# Designing an antibody Fv against a Treponema Hpt domain-containing protein

Target, an Hpt domain-containing protein from Treponema: MDLINELKNLGADMDSALERFMGNSQLLEMMLKKFPDSIEQNSGIEQDIASGNLSNAISKSHTLKGNAGNLSVTPLYKSYTEITDFLRQGKIPEAKAKLQEILPVQNKIVETIKKYL

Starting Fv, with heavy (HC) and light (LC) chains each numbered sequentially: VH: QVQLQQSGPRLVRPSQTLSLTCAISGDSVTNTRAYWSWIRQSPSRGLEWLGRTIYFERWFDDYAVSVKSRITVNPDTSRNQFTLQLNSVTPEDTALYYCARSSLNIRRPKHYFDYWGQGTLVTVSS VL: QSALTQPASVSGSPGQSITISCTGTSSDVGRIHAVSWYQQHPDKAPKVLLYEVSKRPSGVSSRFSGSKSGNTASLTISGLQAEDQADYHCSSLFLKIGFVFGGGTKLTVL

Folding the sequences together gives this model.
Amino acid sequence: MDLINELKNLGADMDSALERFMGNSQLLEMMLKKFPDSIEQNSGIEQDIASGNLSNAISKSHTLKGNAGNLSVTPLYKSYTEITDFLRQGKIPEAKAKLQEILPVQNKIVETIKKYL
Amino acid sequence: QVQLQQSGPRLVRPSQTLSLTCAISGDSVTNTRAYWSWIRQSPSRGLEWLGRTIYFERWFDDYAVSVKSRITVNPDTSRNQFTLQLNSVTPEDTALYYCARSSLNIRRPKHYFDYWGQGTLVTVSS
Amino acid sequence: QSALTQPASVSGSPGQSITISCTGTSSDVGRIHAVSWYQQHPDKAPKVLLYEVSKRPSGVSSRFSGSKSGNTASLTISGLQAEDQADYHCSSLFLKIGFVFGGGTKLTVL
Repeated sequence: MDLINELKNLGADMDSALERFMGNSQLLEMMLKKFPDSIEQNSGIEQDIASGNLSNAISKSHTLKGNAGNLSVTPLYKSYTEITDFLRQGKIPEAKAKLQEILPVQNKIVETIKKYL
Repeated sequence: QVQLQQSGPRLVRPSQTLSLTCAISGDSVTNTRAYWSWIRQSPSRGLEWLGRTIYFERWFDDYAVSVKSRITVNPDTSRNQFTLQLNSVTPEDTALYYCARSSLNIRRPKHYFDYWGQGTLVTVSS
Repeated sequence: QSALTQPASVSGSPGQSITISCTGTSSDVGRIHAVSWYQQHPDKAPKVLLYEVSKRPSGVSSRFSGSKSGNTASLTISGLQAEDQADYHCSSLFLKIGFVFGGGTKLTVL
């Protein structure tokens, strides 16, 4: 059982990621292992929304969108794309709903990566 | 502004090692968001990517299948440069050699060569 | 032989639009979805015009546009100018091969 196959099972497009890295799975795994740090550094989006700090919420969601996209963590890339767009449009209930929807998948992905640290 | 300045011998004898240097200004060879590549061009084969290196906690290399057994791309962090070594050359390795950077944008991976060296014509002949 | 096929030459008159094709194979290896285009004037290094099929880096004229249909990517140059006379190369990254360039297309401006 390896990290890349487990992330495939969680919906990450690891074939596309491996193509970009020319099959260098060691480099891809090293970058994936930094992803939990990115999640922690950009936590608290819902709290930022609740306190009216939408600028900070947008910055965090956009950072997570970019990091997930770079690593082909597709479920999170798609979700944070929508969250970023909703926040920029002022659609707060929609952003909060998408955040709640993706948290279980995000937690599973983070837990999966941490097994290989 | 990123600039790539090439140097190295222009004539190499068959069976010897071709060695070229690419000096970097305006960026670092240890930039974790950049690949450093060698590409060559000849009338018979056109543009041909040879290999690349990137630093992310350690060095990672990728080489074209056609030259994989003969090529090494070596970074030099102290001089902020990287070199091409191509072993056991033949006249078929005669080409215009370029070094190039490609950006690995953390937000959107991009796979194109945005900065190129000036080119070095290397002739492999007795 | 390259996995990316380009016409050897194309020509056009000033003010016209021209299109250069770049066709991959139908196999998974030759699949085209991240094609880049380069312009190369005589005795100069290539310069990127487009990446990811249709995206322009900063400073590249909007006269250069790109598209993809099936397994063929296309570079279109509108409002053709004398300075557009050059070689044009497509490129893509293939997992088991590396970066592959098309054979190049010589554009002549009449």

All structures and binding effects here are computed rather than measured, and may be mistaken.

## 1. HC L104F

The starting Fv has no reliable placement on the target, so the contacts of HC Leu104 in CDR-H3 are unknown. What does phenylalanine do here?

Result: The design ranks far higher and becomes the parent. HC Phe104 rests against target Phe21, Met22 and Leu27. Its broad ring probably covers this hydrophobic patch better than leucine can.

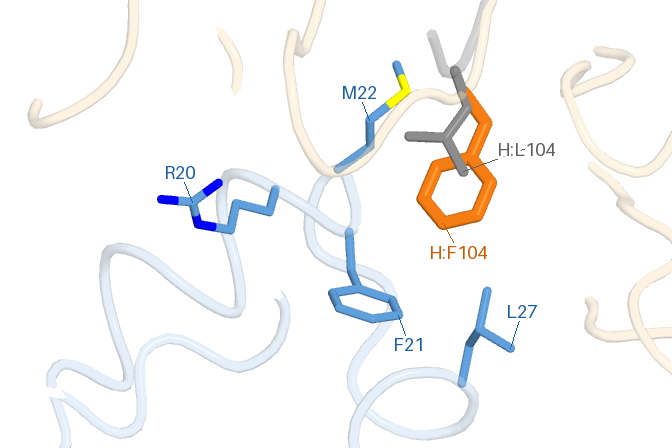
HC L104F by target Arg20, Phe21, Met22 and Leu27, with the old side chain overlaid in gray, the new one orange and the target's residues blue. These views use one predicted model apiece and draw its polar contacts as dashes; only those that persist from model to model count as bonds in the text.

## 2. HC S103L

Next door, HC Ser103 only grazes target Met22. How does leucine compare?

Result: It scores far below the parent, and no dependable pose emerges. A branched hydrophobic group may disturb the loop beside HC Phe104.

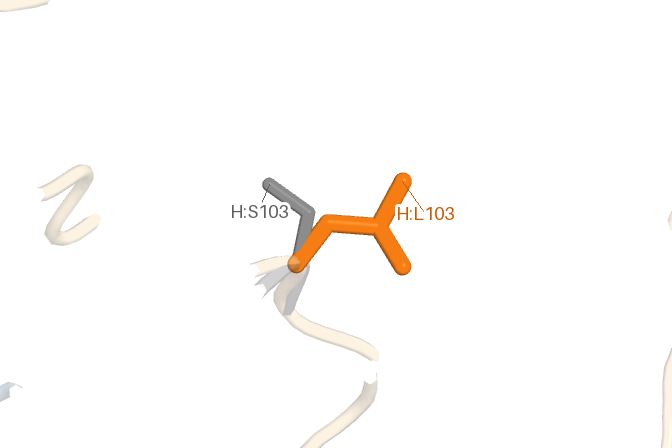
HC S103L on the parent's pose, with no target residue near enough to draw.

## 3. HC S103E

What if the same serine, at the edge of target Met22, becomes glutamate?

Result: Predicted binding is stronger, and the substitution is kept. HC Glu103 still only brushes Met22, but LC Arg31 gains a salt bridge to target Glu19. The benefit seems indirect, since the glutamate's own contacts do not explain it.

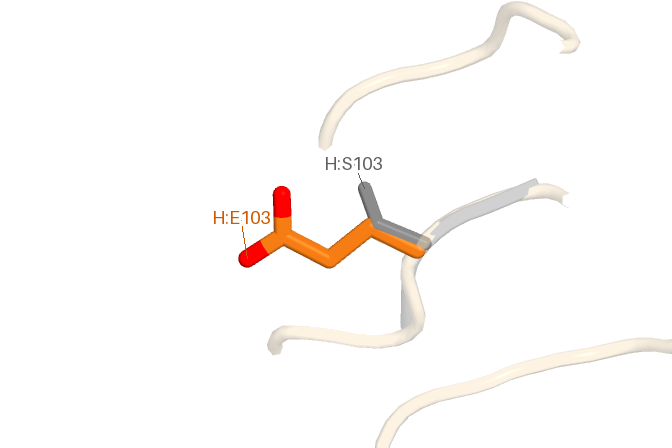
HC S103E, with no target residue within drawing distance.

## 4. HC R58K, HC E103D and LC L93I

HC Arg58 and HC Glu103 lightly touch target Met30 and Met22, respectively, while LC Leu93 in CDR-L3 packs against Met22. What follows from three conservative substitutions?

Result: The design ranks far lower. Neither new HC residue holds a target contact, and LC Ile93 merely grazes target Glu19. Other contacts form, but HC Tyr35 loses its hydrogen bonds to target Phe21 and Asn24, and HC Ile106 loses its bond to target Arg20. These losses may explain the drop, though no single substitution can be blamed.

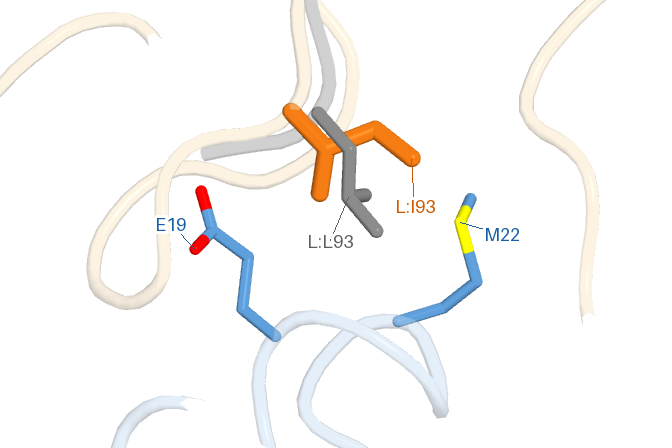
LC L93I by target Glu19 and Met22, with the parent overlaid on the new pose.

## 5. HC F104L, HC I106V and LC R31K

HC Phe104 lies against target Phe21 and Leu27, HC Ile106 contacts target Arg20, Phe21 and Asn70, and LC Arg31 pairs with target Glu19. How do smaller relatives fare?

Result: Predicted binding is much weaker, with no settled pose. Given design 1, losing the aromatic ring is the likeliest cause.

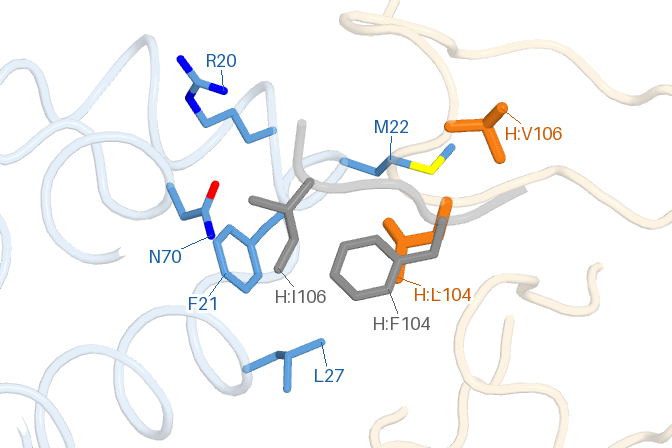
HC I106V and F104L on the parent's pose, by target Arg20, Phe21, Met22, Leu27 and Asn70.

## 6. HC I106V

HC Ile106 packs against target Arg20, Phe21 and Asn70, and its backbone hydrogen-bonds to Arg20. What does valine do alone?

Result: The design ranks about level with the parent, which stays. Valine keeps all these contacts, suggesting that the extra methyl group is dispensable. The salt bridge from LC Arg31 to target Glu19 disappears, so that bridge alone may not explain design 3.

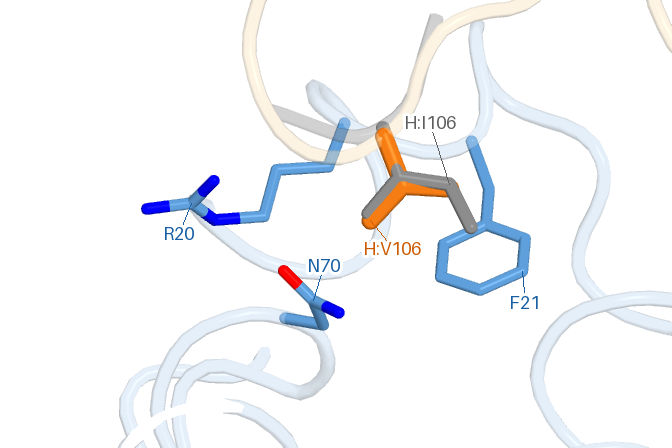
HC I106V with target Arg20, Phe21 and Asn70.

## 7. HC E57R, HC R107G and LC L93I

HC Glu57 in CDR-H2 touches target Met30 and forms a salt bridge with target Lys34. HC Arg107 hydrogen-bonds to target Asn70, and LC Leu93 rests on target Met22. What happens when all three change?

Result: The design scores far below the parent and cannot be placed reliably. Arginine facing target Lys34 could turn attraction into repulsion, although the other substitutions may contribute.

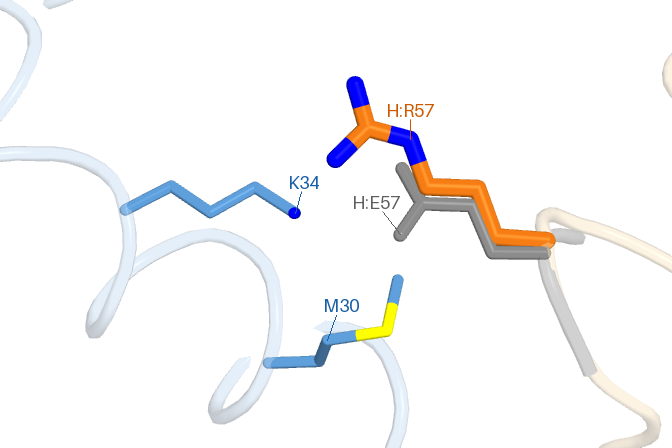
HC E57R on the parent's pose, by target Met30 and Lys34.

## 8. HC T30S

HC Thr30 in CDR-H1 makes no lasting contact with the target. What is the effect of serine?

Result: Predicted binding is essentially unchanged, and the parent is retained. Serine also stays free of the target, so the lost methyl group probably matters little.

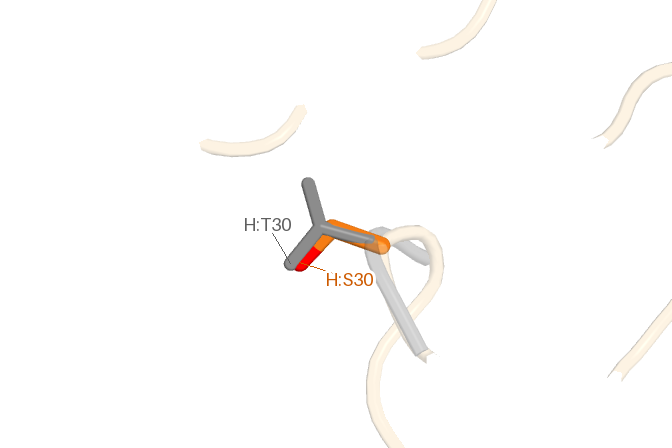
HC T30S, with no target residue close enough to show.

## 9. HC I106T

HC Ile106 lies against target Arg20, Phe21 and Asn70. How does threonine compare?

Result: It ranks lower. The backbone hydrogen bond survives and HC Arg52 gains contact with target Met22, but packing against Asn70 is lost. Threonine is shaped like the tolerated valine, so its polar hydroxyl is the likely liability.

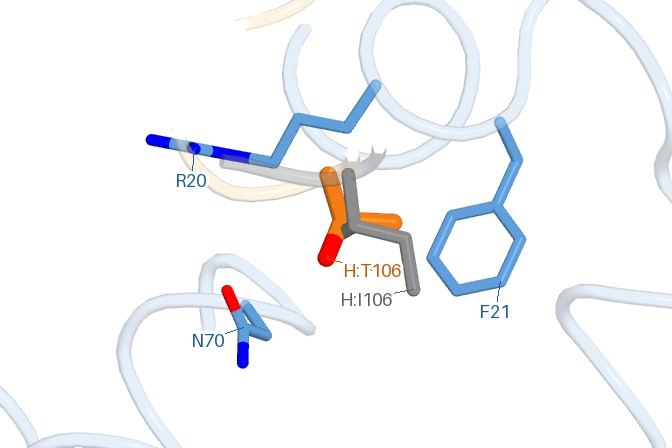
HC I106T with target Arg20, Phe21 and Asn70.

## 10. HC P109N

HC Pro109 in CDR-H3 sits against target Arg20. What does asparagine do in its place?

Result: Predicted binding is far weaker, and the pose becomes uncertain. Proline restricts the backbone, so it may shape the loop as well as supply a contact.

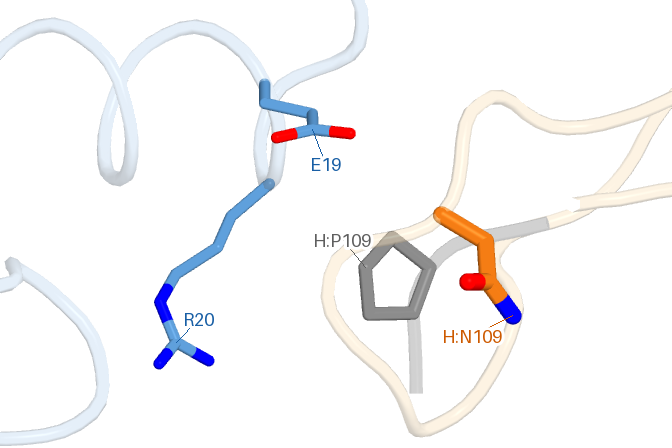
HC P109N on the parent's pose, by target Glu19 and Arg20.

## 11. HC F60W, I106L and P109G

HC Phe60 in CDR-H2 covers Gln26, Leu27 and Met30 on a target helix. HC Ile106 meets target Arg20, Phe21 and Asn70, and HC Pro109 also touches Arg20. How does replacing all three turn out?

Result: The design ranks far lower, without a trustworthy pose. Design 10 points to the lost proline, but the bulkier tryptophan and differently branched leucine are not tested separately.

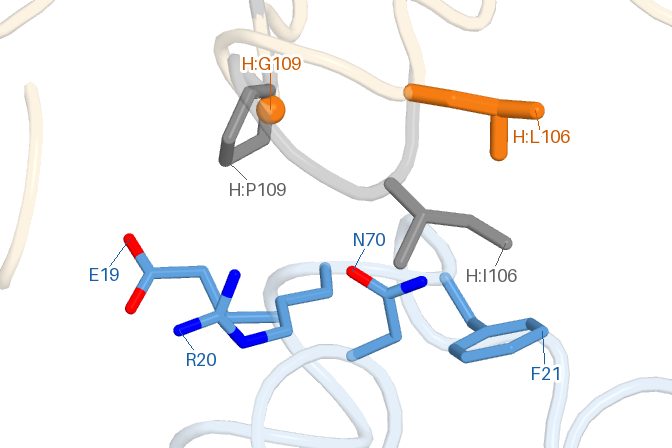
HC I106L and P109G on the parent's pose, by target Glu19, Arg20, Phe21 and Asn70.

## 12. HC I106V, LC R31N and LC L95Y

HC Ile106 contacts target Arg20, Phe21 and Asn70. LC Arg31 pairs with target Glu19, and LC Leu95 in CDR-L3 lies on target Asp15 and Leu18. Where does this combination rank?

Result: It scores far below the parent, with no clear placement. Since HC I106V alone is neutral, the LC substitutions are the likely cause: asparagine removes a charge facing an acidic surface, and tyrosine may crowd the helix.

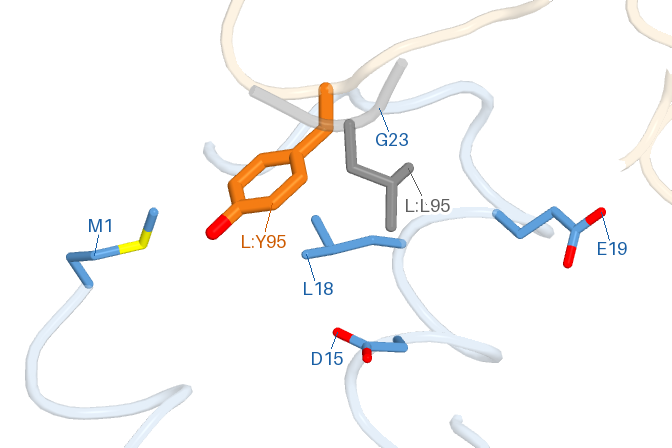
LC L95Y on the parent's pose, by target Met1, Asp15, Leu18, Glu19 and Gly23.

## 13. HC F104V, HC I106Q and LC L95N

HC Phe104 and Ile106 share contact with target Phe21, while LC Leu95 meets target Asp15 and Leu18. What do a valine and two amides do?

Result: Predicted binding is much weaker. The pose shifts, and HC Tyr35 loses its hold on target Phe21, Met22 and Asn24. HC Val104 reaches Phe21 but not target Leu27, the HC Gln106 backbone hydrogen-bonds to target Asn70, and LC Asn95 bonds to the backbone of target Gly23. The new contacts apparently cannot replace the lost nonpolar packing.

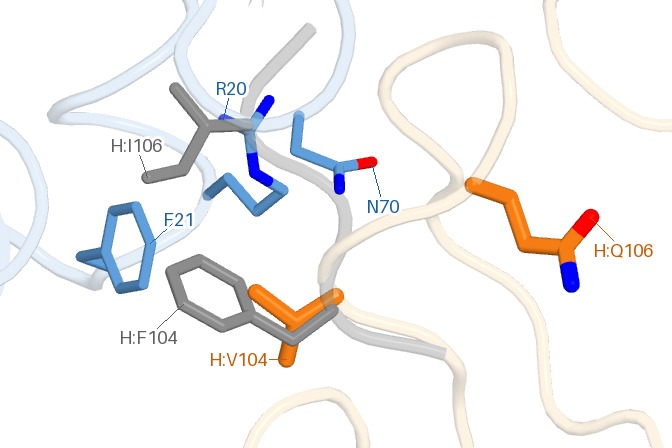
HC I106Q and F104V by target Arg20, Phe21 and Asn70, with the parent overlaid on the new pose.

## 14. HC R107E

HC Arg107 in CDR-H3 hydrogen-bonds to target Asn70. What does reversing its charge do?

Result: The design scores about the same and is not carried forward. Glutamate only skims target Arg20 and Asn70, while HC Arg52 gains packing against target Met22. Neither the original bond nor the positive charge seems essential.

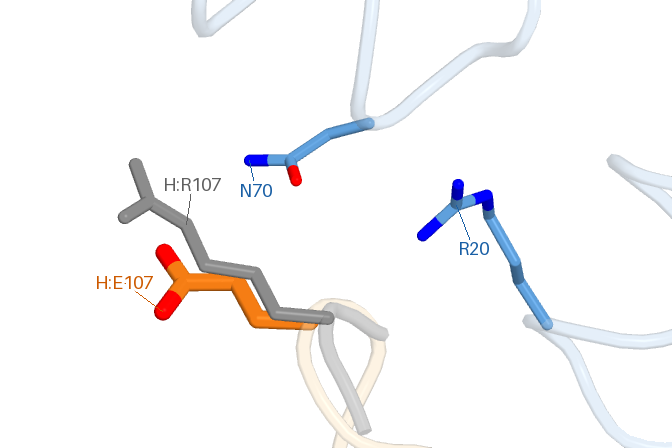
HC R107E with target Arg20 and Asn70.

## 15. HC F104D

HC Phe104 packs against target Phe21 and Leu27. How does aspartate fare?

Result: It ranks far lower, and no reliable pose remains. Burying a small charged group against this hydrophobic patch is probably costly.

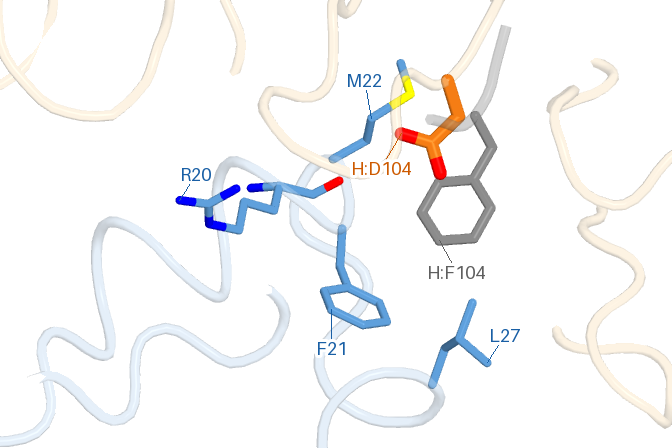
HC F104D on the parent's pose, by target Arg20, Phe21, Met22 and Leu27.

## 16. HC I106V, LC A34T and LC P57I

HC Ile106 contacts target Arg20, Phe21 and Asn70. LC Ala34 in CDR-L1 just reaches target Glu19, and LC Pro57 in CDR-L2 has no persistent target contact. What do these substitutions do together?

Result: The design scores above the parent and replaces it. HC Val106 keeps the old contacts, LC Thr34 packs against Glu19, and LC Ile57 remains unengaged. LC Arg31 gains a salt bridge to target Asp15, LC Leu93 reaches Glu19, and HC Tyr35 packs against target Asn24. A closer fit around Glu19 is a plausible reason, but neither LC substitution is tested alone.

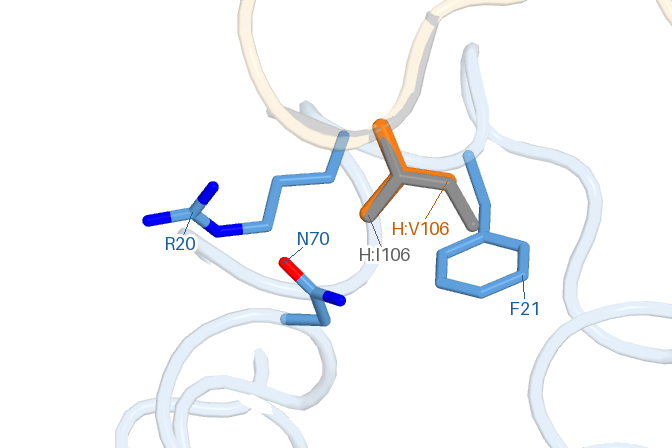
HC I106V beside target Arg20, Phe21 and Asn70.

## What this target wants

Design 16 is the best overall and ranks far above the start. It carries HC S103E, L104F and I106V, with LC A34T and P57I.

Its sequence: VH: QVQLQQSGPRLVRPSQTLSLTCAISGDSVTNTRAYWSWIRQSPSRGLEWLGRTIYFERWFDDYAVSVKSRITVNPDTSRNQFTLQLNSVTPEDTALYYCARSEFNVRRPKHYFDYWGQGTLVTVSS VL: QSALTQPASVSGSPGQSITISCTGTSSDVGRIHTVSWYQQHPDKAPKVLLYEVSKRISGVSSRFSGSKSGNTASLTISGLQAEDQADYHCSSLFLKIGFVFGGGTKLTVL

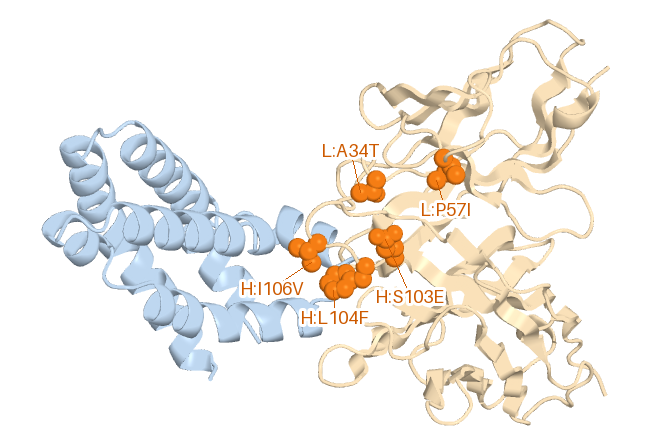
The whole final complex, with the target pale blue, the binder pale orange and side chains that differ from the start as orange spheres.

The predictions favor nonpolar cover for target Phe21, Met22, Leu27 and Met30. The clearest preferences are in CDR-H3: phenylalanine at HC 104, isoleucine or valine at HC 106, proline at HC 109 and, for unclear reasons, glutamate at HC 103. In the modelled complex, HC Phe56 and Phe60 cover target Leu27 and Met30, while LC Leu93 and Phe99 meet target Met22. HC Tyr35, Arg52 and His111 hydrogen-bond to the target backbone.

Around this core, the predictions appear to favor complementary charge and close packing, though this evidence comes from combined substitutions. HC Glu57 pairs with target Lys34, and LC Arg31 with target Asp15 and Glu19, while LC His33, Thr34 and Leu95 gather around Glu19.

They disfavor smaller or charged residues at HC 104, polar ones at HC 106, leucine at HC 103 and loss of HC Pro109.